# An antibody Fv against bacterial glutaredoxin

The starting design is an antibody Fv that meets bacterial glutaredoxin with loops from both chains.

Starting design: VH: EVQLVQSGAEVKKPGSSVKVSCKASGYTFTYYAIHWVRQAPGQGLEWIGEIDPNDGYTKYNQKFKDRATLTVDKSTSTAYMELSSLRSEDTAVYYCARLKDYYYPDENEVWGQGTLVTVSS VL: DIQMTQSPSSVSASVGDRVTITCKASQSILGVLAWYQQKPGKSPKLLIYKAGNLYSGVPSRFSDSGSGTDFTLTISSLQPEDFATYFCQQYGENSYTFGGGTKVEIK

Target: MSQPEITIYSTLVCPYCVAAKNFLKSKNLEWKEIRIDLDPAEREKMMARAKRTSVPQIFVGDVHVGGYDDMMALHREGKFEPLLAGSKE

Binder residues carry H: (heavy) or L: (light), target residues have no prefix, and numbering is sequential along each chain. The heavy chain covers the helix bearing R43, E44 and M47 and the loop from K51 to V55. The light chain lies against V13, P15, Y16 and G67 to D69.

All structures and outcomes are computed, with no experimental confirmation. Each step modifies the working design, meaning the best so far, and is compared with it.

## The heavy chain around R43

Problem 1. H:Y31 lies against R43, E44 and M47, hydrogen bonding to R43 and E44. H:D52 touches R52 and hydrogen bonds to T53. Can H:Y31D/H:D52S be regarded as beneficial?

Solution. No, it is predicted to be highly detrimental. No reliable pose emerges. Lost aromatic packing or disrupted hydrogen bonds could be responsible, but the replacements cannot be judged separately.

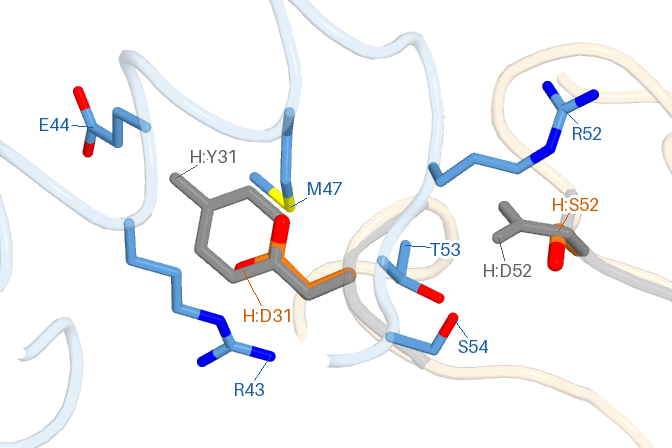
H:Y31D/H:D52S is overlaid on the earlier pose near R43, E44, M47 and T53, with old side chains gray, new ones orange and target residues blue. Each close-up shows one of several predicted models, with close polar atoms joined by dashes; the description keeps to bonds found in a majority of the models.

Problem 2. H:Y104 rests against D37 and R43. Is the H:Y104S variant a weaker or stronger partner?

Solution. Much weaker, the prediction suggests. Its placement is uncertain, but serine is probably too short to cover the surface that the ring reaches.

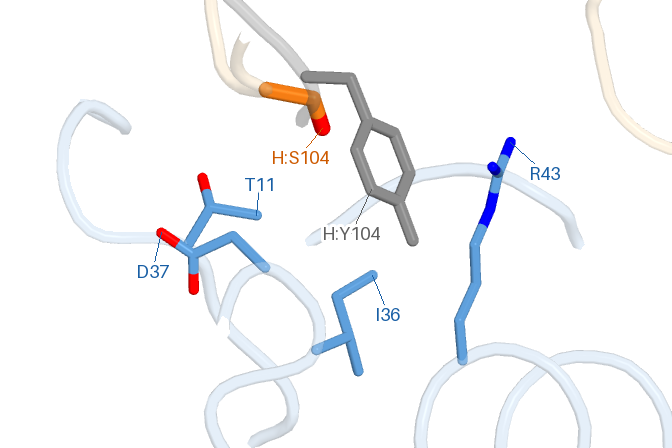
H:Y104S is overlaid on the earlier pose beside I36, D37 and R43.

Problem 3. H:Y104 meets D37 and R43, while L:L30 meets P15 and Y16. How would you describe the impact of H:Y104D/L:L30I?

Solution. Negative, as modelled, with no dependable contacts to inspect. Removing the ring and putting an acid near D37 may hurt, although this step isolates neither replacement.

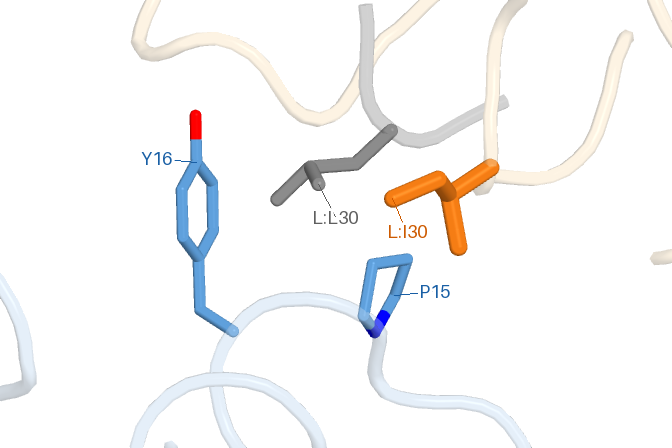
L:L30I is shown with P15 and Y16.

## Polar positions in and around the interface

Problem 4. L:N94 touches D69 and hydrogen bonds to it. Does binding go down after L:N94T?

Solution. Yes, predicted binding goes down. The pose is unresolved, but the shorter, branched threonine may fail to reach D69 as the amide does.

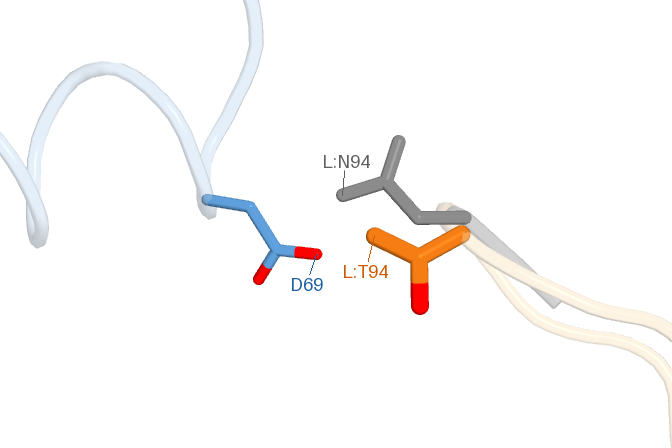
L:N94T is shown beside D69.

Problem 5. Neither H:N108 nor L:N53 contacts the target consistently. Is H:N108E/L:N53G beneficial?

Solution. No, it is computed to be inconsequential and is not kept. H:Y104 gains a hydrogen bond to the T53 backbone, but neither new residue engages the target steadily, which may explain the indifference.

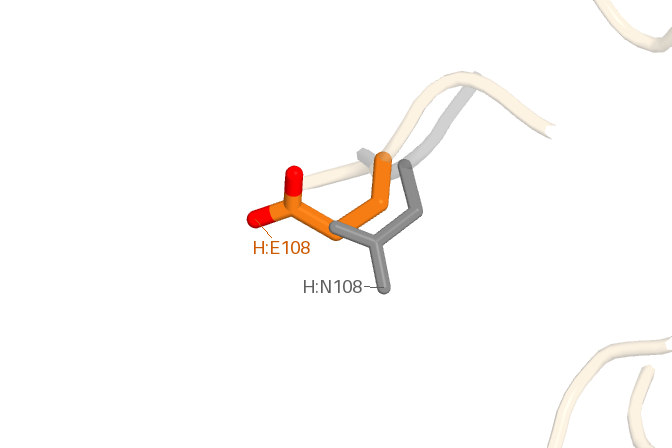
H:N108E is shown with no target residue close enough to draw.

Problem 6. H:D55 touches K51 and forms a salt bridge with R52. L:E93 lies against Y16 and G67 to D69, hydrogen bonding to the Y68 and D69 backbone despite D69's like charge. Does H:D55E/L:E93F make a weaker or stronger partner?

Solution. Weaker, by prediction, and without a trustworthy pose. Phenylalanine removes the charge conflict but cannot accept those hydrogen bonds, and the longer acid may fit R52 less well.

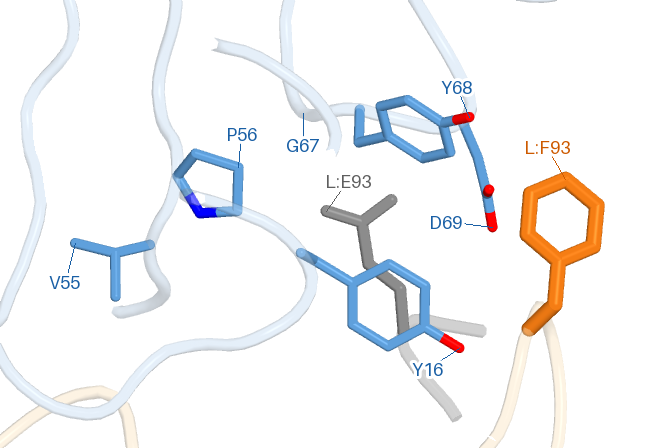
L:E93F is overlaid on the earlier pose near Y16, G67, Y68 and D69.

## CDR-H3 and CDR-L3

Problem 7. H:Y104 contacts D37 and R43, and L:N94 hydrogen bonds to D69. What impact does H:Y104F/L:N94P have?

Solution. A strongly negative one is predicted. The geometry is uncertain, so the cause could be the missing tyrosine hydroxyl, the missing amide or proline's constraint on the loop.

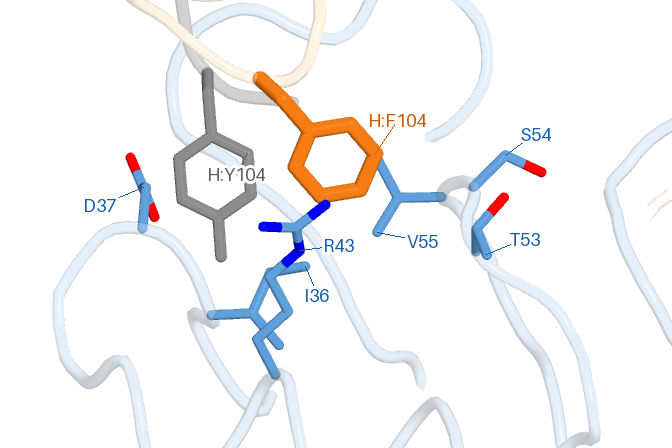
H:Y104F is shown among I36, D37, R43 and T53.

Problem 8. H:Y102 only grazes V13, as L:G92 does Y16. Does binding fall with H:Y102L/L:G92W?

Solution. Yes, computed binding falls sharply, and no pose is convincing. Tryptophan may crowd a place suited to glycine, or the tyrosine may matter more than its slight contact suggests.

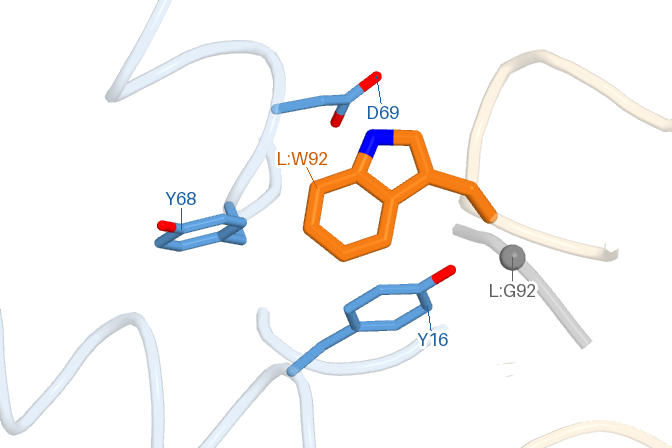
L:G92W is shown with Y16, Y68 and D69.

Problem 9. Starting from those same glancing contacts with V13 and Y16, can H:Y102V/L:G92L be considered beneficial?

Solution. No, it is predicted to be very detrimental, again with no settled pose. Smaller substitutes do not rescue this pair, suggesting a need for the ring, the glycine or both.

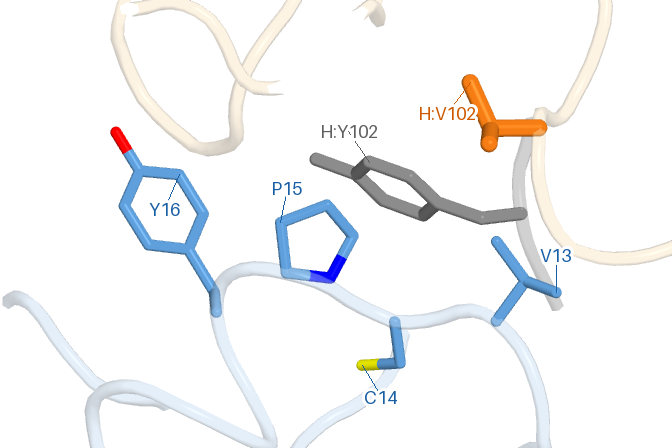
H:Y102V is shown beside V13, C14, P15 and Y16.

Problem 10. H:Y103 rests on V55, and L:Y91 brushes Y16. Is H:Y103H/L:Y91E a weaker or stronger partner?

Solution. Stronger, the prediction indicates, and both replacements enter the working design. H:H103 reaches T11 and C14 as well as V55, while the L:E91 backbone hydrogen bonds to Y16. Less bulk at either position may let the loops settle closer.

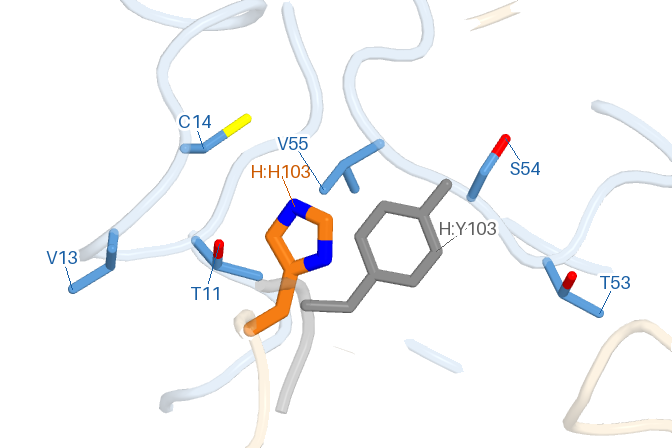
H:Y103H is shown among T11, C14 and V55.

## The helices bearing R43 and Y16

Problem 11. H:Y31 contacts R43, E44 and M47, hydrogen bonding to E44, while L:G92 skims Y16. How does H:Y31R/L:G92D affect binding?

Solution. Negatively, as computed. H:R31 forms a salt bridge with E44 and touches M47, but its charge sits near R43, possibly cancelling the benefit. L:D92 still hardly meets Y16. H:Y104 gains I36, while L:V32 and L:K50 lose P15.

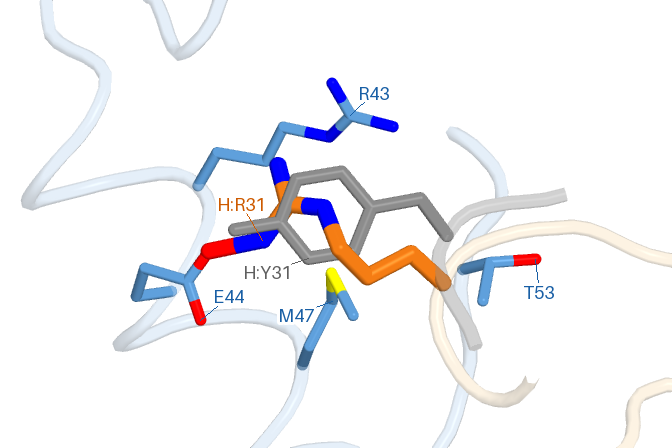
H:Y31R is shown with R43, E44 and M47.

Problem 12. L:L30 sits against P15 and Y16. Does binding go down with L:L30I alone?

Solution. No, predicted binding goes up, and the replacement is kept. Isoleucine adds Y68 to those contacts, so its branching probably suits this hydrophobic patch. New hydrogen bonds join H:N54 to the K51 backbone and the L:E93 backbone to Y16, although L:V32 and L:K50 lose P15. This points to H:Y104D as the liability in step 3, albeit in a different background.

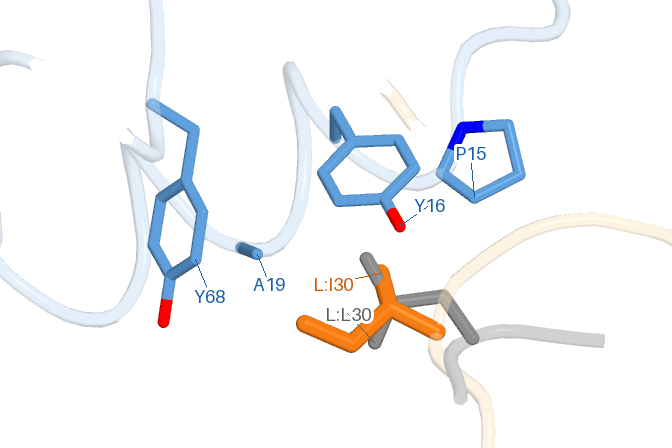
L:L30I is shown among P15, Y16, A19 and Y68.

Problem 13. H:D52 touches R52 and hydrogen bonds to the side chain and backbone of T53. L:I30 contacts P15, Y16 and Y68. Is H:D52T/L:I30W beneficial?

Solution. No, it is modelled as severely detrimental. H:T52 scarcely reaches T53, and L:W30 trades P15 for A19. L:V32 and L:K50 regain P15, but the hydrogen bonds gained in step 12 vanish. Losing the T53 anchor, adding a bulky ring, or both may unseat the binder.

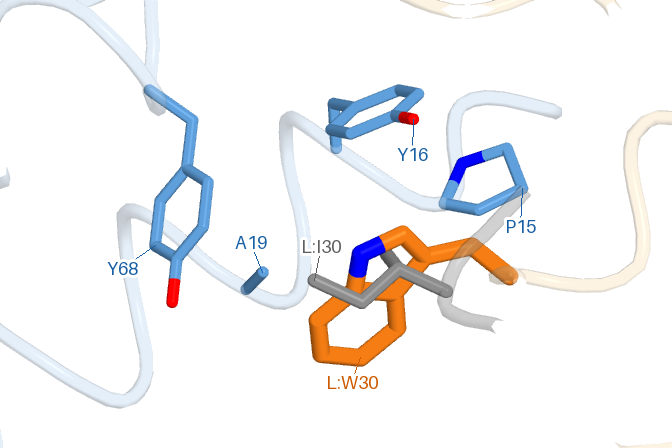
L:I30W is shown with P15, Y16, A19 and Y68.

Problem 14. L:I30 covers P15, Y16 and Y68, while L:G92 just reaches Y16. Is L:I30L/L:G92E a weaker or stronger partner?

Solution. Far weaker, by prediction, with no reliable pose. Leucine presumably gives back the gain of step 12, and glutamate may add to the cost, since every variant replacing L:G92 fares worse.

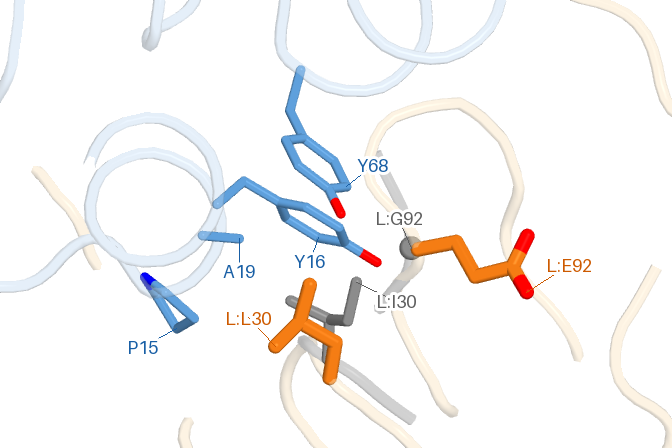
L:I30L/L:G92E is shown near P15, Y16, A19 and Y68.

## Along CDR-H3

Problem 15. Neither H:D101 nor H:N108 has a lasting target contact. How would you describe the impact of H:D101G/H:N108E?

Solution. Strongly positive, as predicted, and both replacements are carried forward. Neither new residue contacts the target steadily, but H:Y102 now meets C14 and Y16 and hydrogen bonds through its backbone to T11, while H:H103 releases T11 and C14. Glycine may allow the loop to rearrange. The neutral result with H:N108E in step 5 fits that idea, though neither replacement is tested alone.

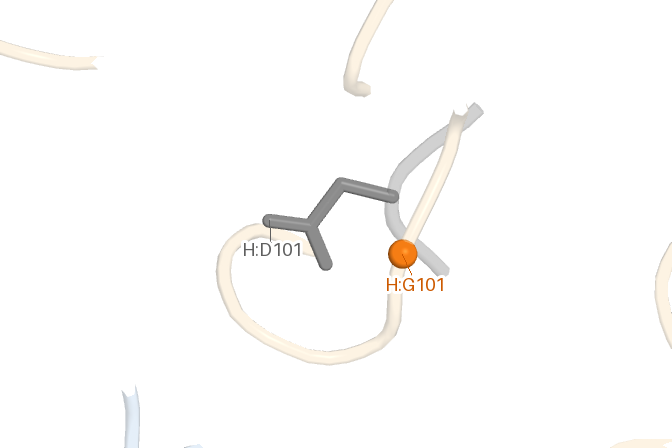
H:D101G is shown with no target residue near enough to draw.

Problem 16. H:H103 lies on S54 and V55 and hydrogen bonds to the V55 backbone. H:Y104 contacts I36 and R43. Does binding drop after H:H103Y/H:Y104S?

Solution. Yes, modelled binding drops. H:Y103 takes over I36 and R43, and H:S104 has no steady contact. L:I30 gains A19, but H:Y102 loses Y16, H:P105 loses D37 and H:N54 loses its bond to K51. The tyrosine seems to fill in for its neighbour at the expense of the V55 site.

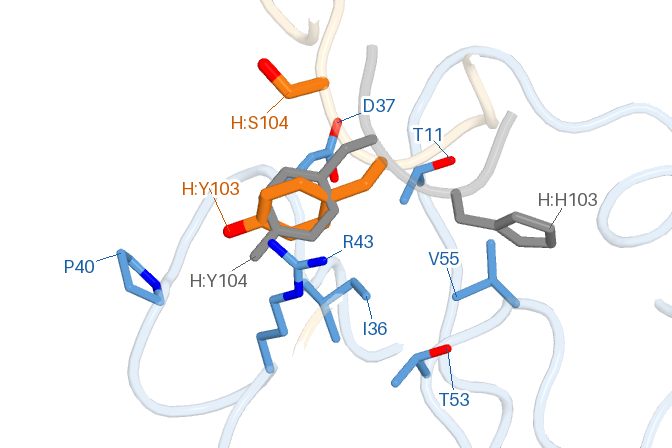
H:H103Y/H:Y104S is shown among I36, D37, R43 and V55.

## The whole interface

The best design combines H:D101G/H:Y103H/H:N108E with L:L30I/L:Y91E. It is predicted to bind far better than the start, with a confidently modelled interface.

Final design: VH: EVQLVQSGAEVKKPGSSVKVSCKASGYTFTYYAIHWVRQAPGQGLEWIGEIDPNDGYTKYNQKFKDRATLTVDKSTSTAYMELSSLRSEDTAVYYCARLKGYHYPDEEEVWGQGTLVTVSS VL: DIQMTQSPSSVSASVGDRVTITCKASQSIIGVLAWYQQKPGKSPKLLIYKAGNLYSGVPSRFSDSGSGTDFTLTISSLQPEDFATYFCQQEGENSYTFGGGTKVEIK

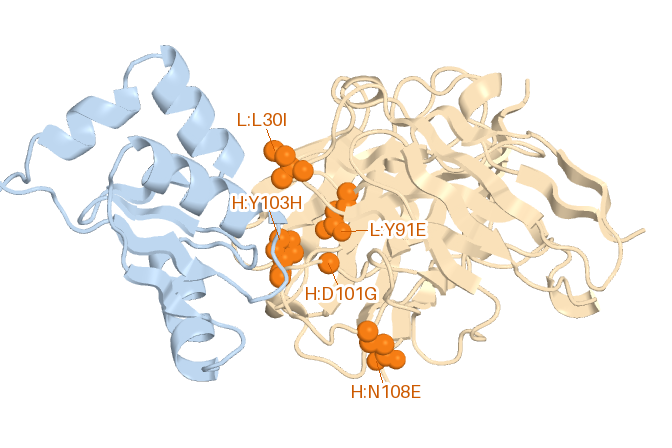
The final complex shows the target in pale blue, the binder in pale orange and side chains that differ from the start as orange spheres.

The predictions favor tyrosines at H:31 against the R43 helix, H:102 across V13 to Y16, and H:104 against I36 and R43. They favor histidine at H:103 beside V55 and a compact, branched hydrophobe, isoleucine, at L:30. Polar anchors complete the interface: H:D52 at T53, H:N54 at the M47 and K51 backbone, H:D55 at R52, and L:E93 and L:N94 around D69. Glycine appears to suit H:101 and L:92, perhaps by giving the loops room or flexibility.

Single replacements argue against serine at H:104 and threonine at L:94. With less certainty, because the evidence comes from pairs, the predictions also discourage charge at H:31, small aliphatic substitutes at H:102, tryptophan at L:30, added side chains at L:92 and disturbing the polar anchors.